The target is a glutathione S-transferase from Pseudomonadaceae, a member of an enzyme family that attaches glutathione to reactive compounds.

Target sequence: MTSAYQLYFSPGACSRVSIAALEWVGADYALCPVLLADNQQRQPAYKALNPKEQVPLLVTPEGTLTETVAIALYLHQVYPQAVLLPAASPYDTAIATSWLVWCSSMLHPLIFRARRAGRVHPEAAAHEGIQQVAIEGLTTQFQLAERALSDGRQWLCGSSCSLADLYLLWCFQRAAQSGCEIGNWQALGAWQARAESQPAWARMLQREAQAMSVIEKGASA

The starting design is a 65-residue minibinder: QEASLDKEVREAYKKYFKRYFKEHPNPDDDEARKLFEKLFGDDDDDDDDSDMTLEDLNLLINFVF

The two are predicted to dock like this:
């Protein structure tokens, strides 16, 4: 029996948010590795599936779907009982979507520049400056999230965790690993501990790690 | 909080990262190489499970990938 969904992912990449979403909703899915570190996203077979040459890519019975936010909205509608996003009103869902889009349009590109300055500029002499500007941008954006979380709310959207929190978690962890100082964010620090305790996140980490046995077969020259 | 890793998973990552650092002797992620050596550093102790946890592996994944 073939799984209902297949998710093309790379360890550590933003595809983690999509794996966490699949775990959250209880989907039947398989993981298909595309090692970005080895440029596997540029191989002809993958480019035929996803011309954007990125992860994630979700294969559904209806076809393929790219973009982390689009995958989240799709799963939210297919699995309404899982409450991947707040669903009490269209406005509540829109607010959660606003945070998701902010992660994808503001945070994620800044994280990319901080981590992959060589993909922004070919000369090594430029890389530190590019990284520093990106880190300053991330700091500005995290100040917005810090203020939002400082009003007594537990989660970005209020009293309940949603996938918006897990996308921000990924961004926050990646920024910290890219030189962004995160120890001075009181509300974000407390929120991070709560978000890291979410079962879908823990299951995602285990599932991603377990997929490495498949990666071994394809990793050698 | 600390989830155990299957030995098969640990060995797959060890094999991948050994190959990666052999092919990238001066990687941009110098901290990743140091973490790899801390976790897997003695070739004579290849089955050494030197306290590697899912959290430790996750750190190395994030530096390399």
């Amino acid at each position: 029996m073939t799984s209902a969904y297949q998710l093309y992912f790379s360890p550590g990449a933003c595809s983690r948010v999509s794996i966490a979403a699949l775990e959250w909703v209880g989907a039947d899915y398989a993981l298909c590795p595309v090692l970005l570190a080895d440029n596997q996203q540029r191989q002809p077979a993958y480019k035929a599936l996803n011309p954007k040459e990125q992860v994630p890519l979700l294969v559904t019975p209806e076809g393929t779907l790219t973009e982390t936010v689009a995958i989240a909205l799709y799963l939210h509608q297919v699995y309404p009982q899982a409450v991947l996003l707040p669903a009490a009103s269209p406005y509540d869902t829109a607010i959660a979507t606003s945070w998701l889009v902010w992660c994808s349009s503001m945070l994620h590109p800044l994280i990319f520049r901080a981590r992959r300055a060589g993909r922004v500029h070919p000369e090594a002499a430029a890389h530190e400056g590019i990284q520093q500007v990106a880190i300053e941008g991330l700091t500005t954006q995290f100040q917005l999230a810090e203020r939002a979380l400082s009003d007594g709310r537990q989660w970005l959207c209020g009293s309940s965790c949603s996938l918006a929190d897990l996308y921000l978690l990924w961004c926050f962890q990646r920024a910290a690993q890219s030189g962004c100082e995160i120890g001075n964010w009181q509300a974000l620090g407390a929120w991070q501990a709560r978000a890291e305790s979410q079962p879908a996140w823990a299951r995602m980490l285990q599932r991603e790690a377990q997929a490495m046995s498949v990666i071994e077969k394809g990793a050698s020259a | 909080q600390e989830a155990s890793l299957d030995k098969e998973v640990r060995e797959a990552y060890k094999k991948y990262f050994k190959r990666y650092f052999k092919e990238h002797p001066n990687p941009d992620d110098d901290e990743a190489r140091k973490l790899f050596e801390k976790l897997f550093g003695d070739d004579d102790d290849d089955d050494d499970d030197s306290d590697m946890t899912l959290e430790d592996l996750n750190l190395l994944i994030n530096f390399v990938f």

The site on the target combines a helical stretch from L205 to E216, the helix residues R16, R115, Q173, R174 and Q177, and loops bearing P11, L35, A37 and D38. The binder meets it with its first and third helices and its C-terminal end. All structures and binding changes here are computed, not measured in the lab.

The first mutation, F63M, is worth a look because it improves predicted binding. In the binder's third helix, F63 only grazes target R115 and Q177, and methionine makes no lasting contact, so the contacts do not explain the gain. This variant becomes the current lead.

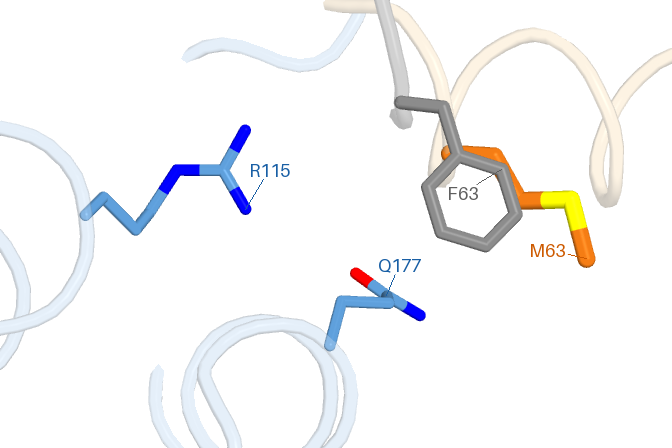
F63M near target R115 and Q177, with the old side chain gray, the new one orange and target residues blue. Throughout, dashed lines are the polar contacts of just the one model drawn; only those that persist from model to model count as bonds in the text.

K15R leaves the design an equally good binder in the prediction. In the first helix, lysine brushes target E216, and arginine brushes both E216 and K217. The charge is conserved and neither side chain engages firmly, so the lead keeps K15.

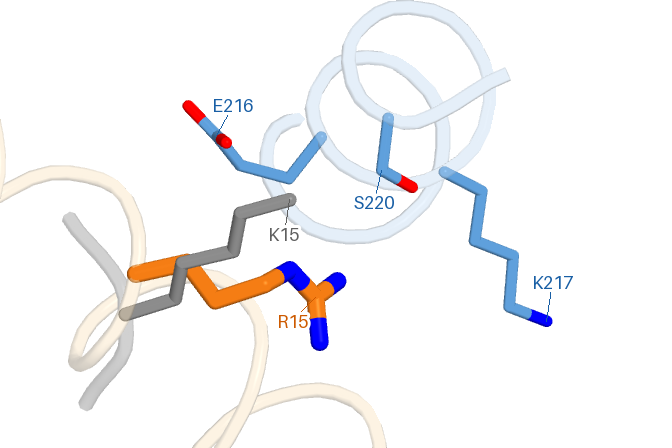
K15R with target E216, K217 and S220.

With L54S, predicted binding stays put. The third-helix leucine rests against target L205 and Q206, contacts that the small, polar serine gives up. Other changes may compensate: binder Y20 reaches target A37, and binder N62 trades a hydrogen bond with target R16 for one with R174. The mutation is not kept.

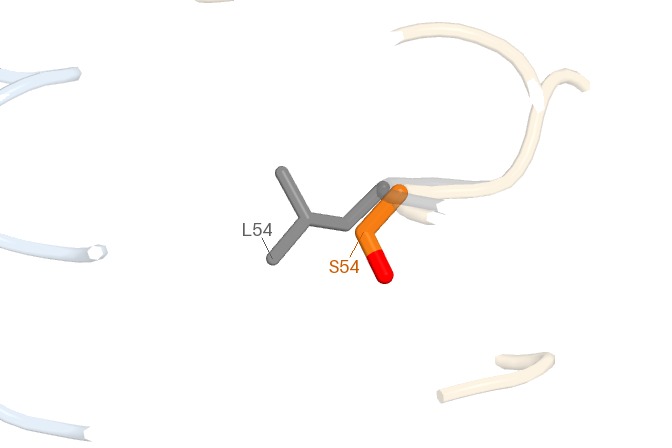
L54S, with the old binder laid onto the new pose and no target residue close enough to draw.

With Y16F/R19S, the binder is expected to grip the target less well. In the lead's first helix, Y16 lies against target L35 and M212, while R19 forms a salt bridge with target D38. The variant removes a hydroxyl and a positive charge together, and its placement is too uncertain to read contacts or blame either mutation. Both are dropped.

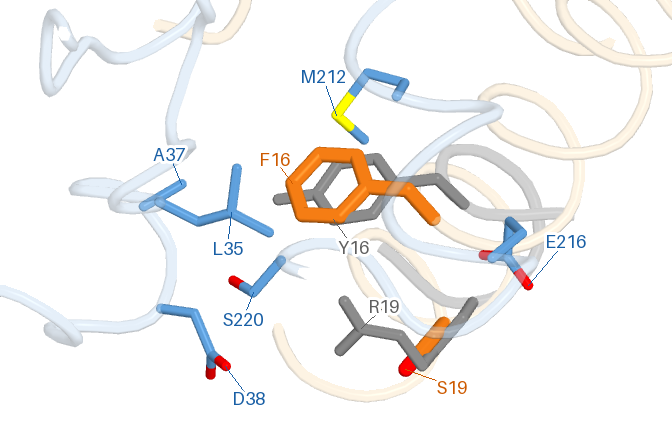
Y16F/R19S with target residues including L35, D38 and M212.

With Y13W, the modelled complex seems more tightly bound. Tryptophan keeps this first-helix position's contacts with target A209 and M212, reaches P11, and hydrogen-bonds to the backbone of A209. Its larger ring system probably covers this nonpolar patch better, while its NH supplies a donor. Binder A12 also settles against target M212. Y13W joins the current lead.

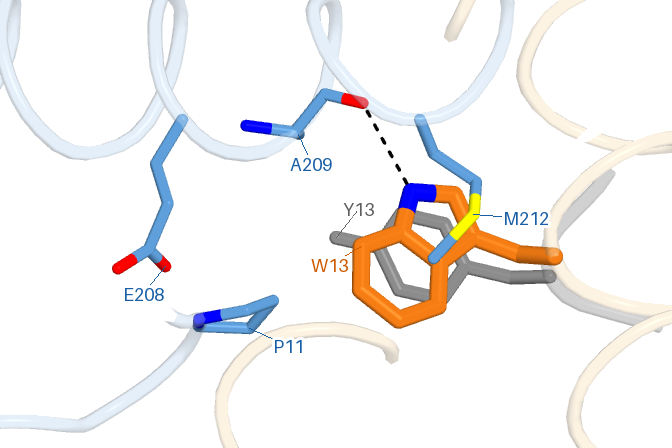
Y13W with target P11, E208, A209 and M212.

I61F merits a look because it impairs predicted binding. The third-helix isoleucine sits against target P11, and phenylalanine touches both P11 and E208. However, binder W13 loses its packing on target A209, and binder F65 loses a backbone hydrogen bond to target R115. The ring seems to crowd the interface, and I61 stays.

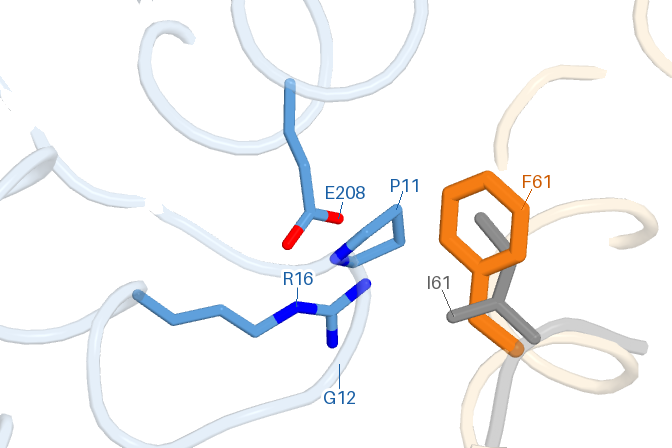
I61F with target P11, G12, R16 and E208.

Y16F/N62M leaves predicted affinity about where it was. F16 touches target L35 and M212 just as tyrosine does. In the third helix, M62 gives up asparagine's hydrogen bond to target R16, but lies against R174 and Q177 and makes a backbone hydrogen bond with R174. The hydroxyl of binder Y16 looks dispensable here, which casts some suspicion on R19S in the earlier pair. The lead is unchanged.

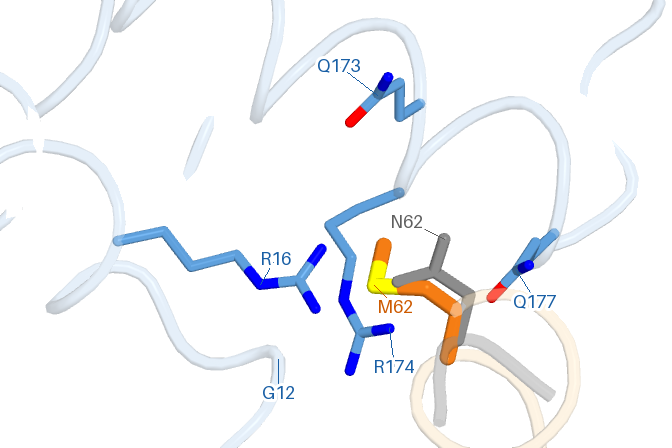
N62M with target residues including R16, R174 and Q177.

What happens to predicted binding with L5T/A12F is that it goes down. Binder L5, in the N-terminal loop, skims target Q206 and A209, whereas threonine has no stable contact. In the first helix, F12 adds target S213 to alanine's contacts with M212 and E216, but binder Y16 loses M212. The new ring may displace its neighbour, though losing the leucine could matter too. Neither mutation is retained.

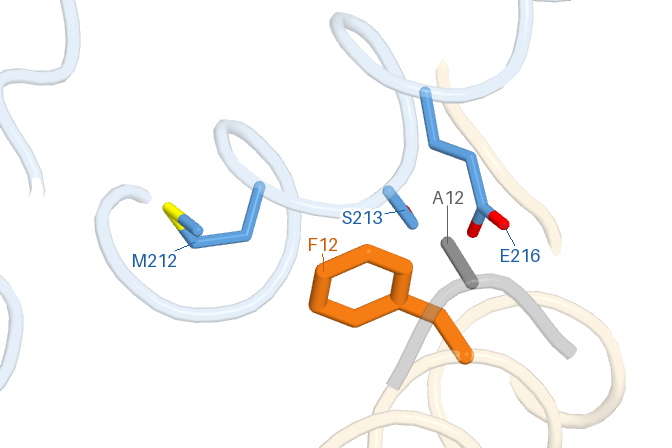
A12F with target M212, S213 and E216.

With L54I, the modelled binder grips the target about the same. Isoleucine, an equally large hydrophobic residue, rests on target L205 and Q206 as leucine does. Together with the serine result, this suggests a tolerant position. The lead keeps L54.

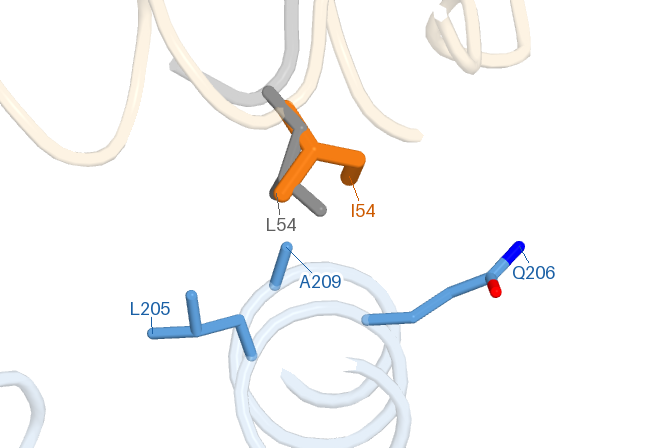
L54I with target L205, Q206 and A209.

With Q1N/R19H, the predicted complex seems just as tightly bound. The binder's N-terminal glutamine hardly reaches target A202 and L205, and asparagine makes no persistent contact. H19 gives up the salt bridge to target D38 but leans on G218 and A219, hydrogen-bonding to the latter's backbone. The salt bridge thus appears replaceable, at least when other contacts take over. The pair is set aside.

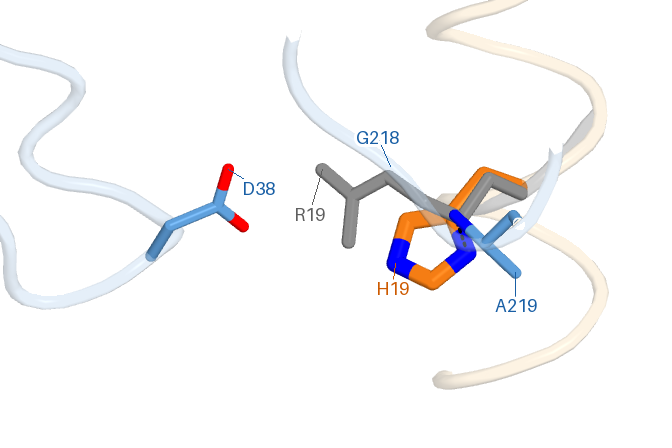
R19H with target D38, G218 and A219.

N58A deserves attention because it sharply impairs predicted binding. In the third helix, N58 hydrogen-bonds to target R16. Alanine touches target L205 and has a backbone hydrogen bond with R16, but offers no polar side chain. Binder N62 also loses its hold on target R16 and Q177, bonding to R174 instead. The amide at 58 probably anchors this polar network, and it stays.

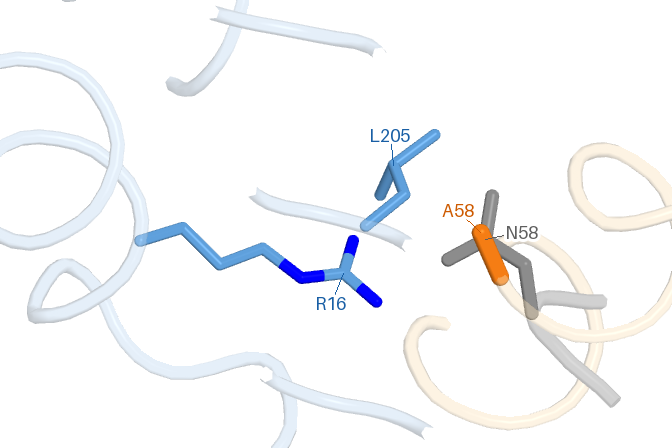
N58A with target R16 and L205.

L54V/N62Q makes the design a stronger predicted binder. Valine preserves the contacts with target L205 and Q206. Glutamine, one carbon longer than asparagine, stays against target Q177 and hydrogen-bonds to Q173 in place of R16. That new bond is a plausible source of the gain, but neither mutation is tested alone. Both enter the current lead.

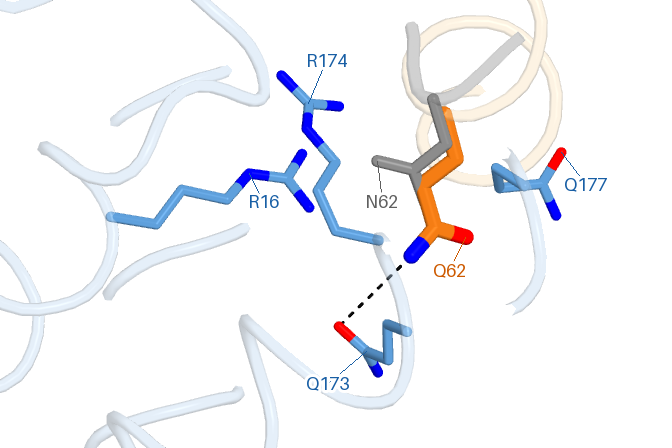
N62Q with target R16, Q173, R174 and Q177.

With Q1N alone, computed binding holds steady. The shorter side chain loses only a faint contact with target A202, so the binder's first residue seems to contribute little. Q1 remains.

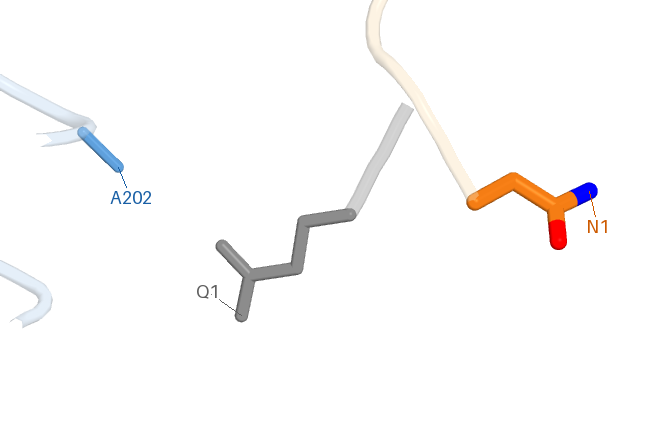
Q1N near target A202.

With L5N, the binder is predicted to grip the target far worse. Leucine only brushes target A209, and asparagine has no lasting contact, while binder V54 loses target Q206. Such small changes hardly explain the drop. Leucine may help position the binder's own helices, a role that could also contribute to the L5T/A12F result. L5 is retained.

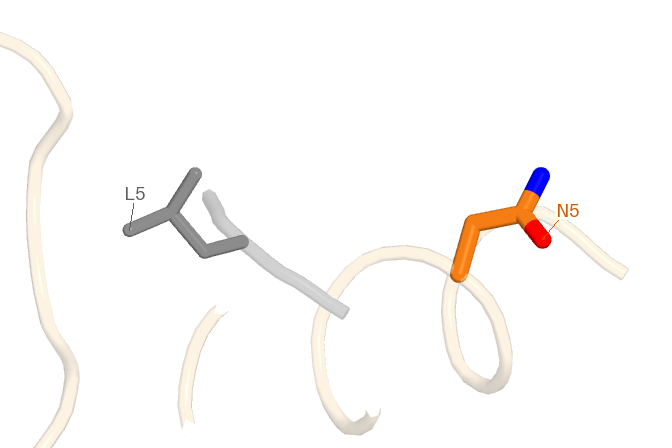
L5N, with the old binder laid onto the new pose and no target residue close enough to draw.

With M52V/F65L, the computed complex seems more tightly bound. Binder loop position 52 has no regular target contact with either residue. At the C-terminus, leucine gives up phenylalanine's packing on target P11 and A37 but keeps the backbone hydrogen bonds with R115 and R174, and binder Y20 now meets target A37. The smaller residue may make room for Y20, although the two mutations cannot be separated. Both are kept.

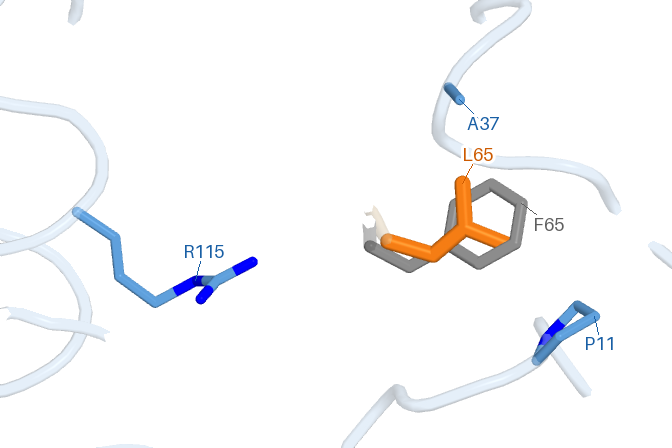
F65L with target P11, A37 and R115.

This lead, F63M/Y13W/L54V/N62Q/M52V/F65L, is the best design overall, with a confidently modelled interface and far better predicted binding than the start.

Final sequence: QEASLDKEVREAWKKYFKRYFKEHPNPDDDEARKLFEKLFGDDDDDDDDSDVTVEDLNLLIQMVL

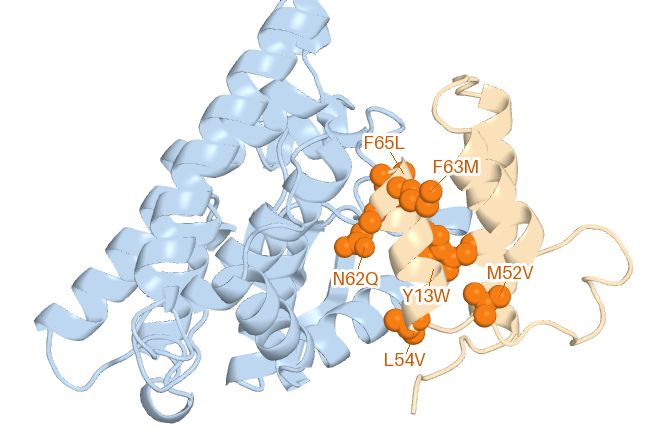
The final complex, with the target pale blue, the binder pale orange and side chains that differ from the start as orange spheres.

For this target, the predictions favor aromatic residues on the binder's first helix: tryptophan at 13 against target P11, A209 and M212, and tyrosine or perhaps phenylalanine at 16 against target L35 and M212. On the third helix they favor asparagine at 58 to pair with target R16, and glutamine at 62 to reach target Q173, the latter tested together with valine at the tolerant position 54. Binder position 65 holds target R115 and R174 through backbone hydrogen bonds and does not appear to need a ring. Leucine at 5 and methionine at 63 are preferred despite little direct contact.

The predictions argue against alanine at binder position 58, a polar residue at 5, phenylalanine at 61 and possibly at 12, and serine at 19 combined with phenylalanine at 16. Added bulk appears to help only where the existing contacts can accommodate it.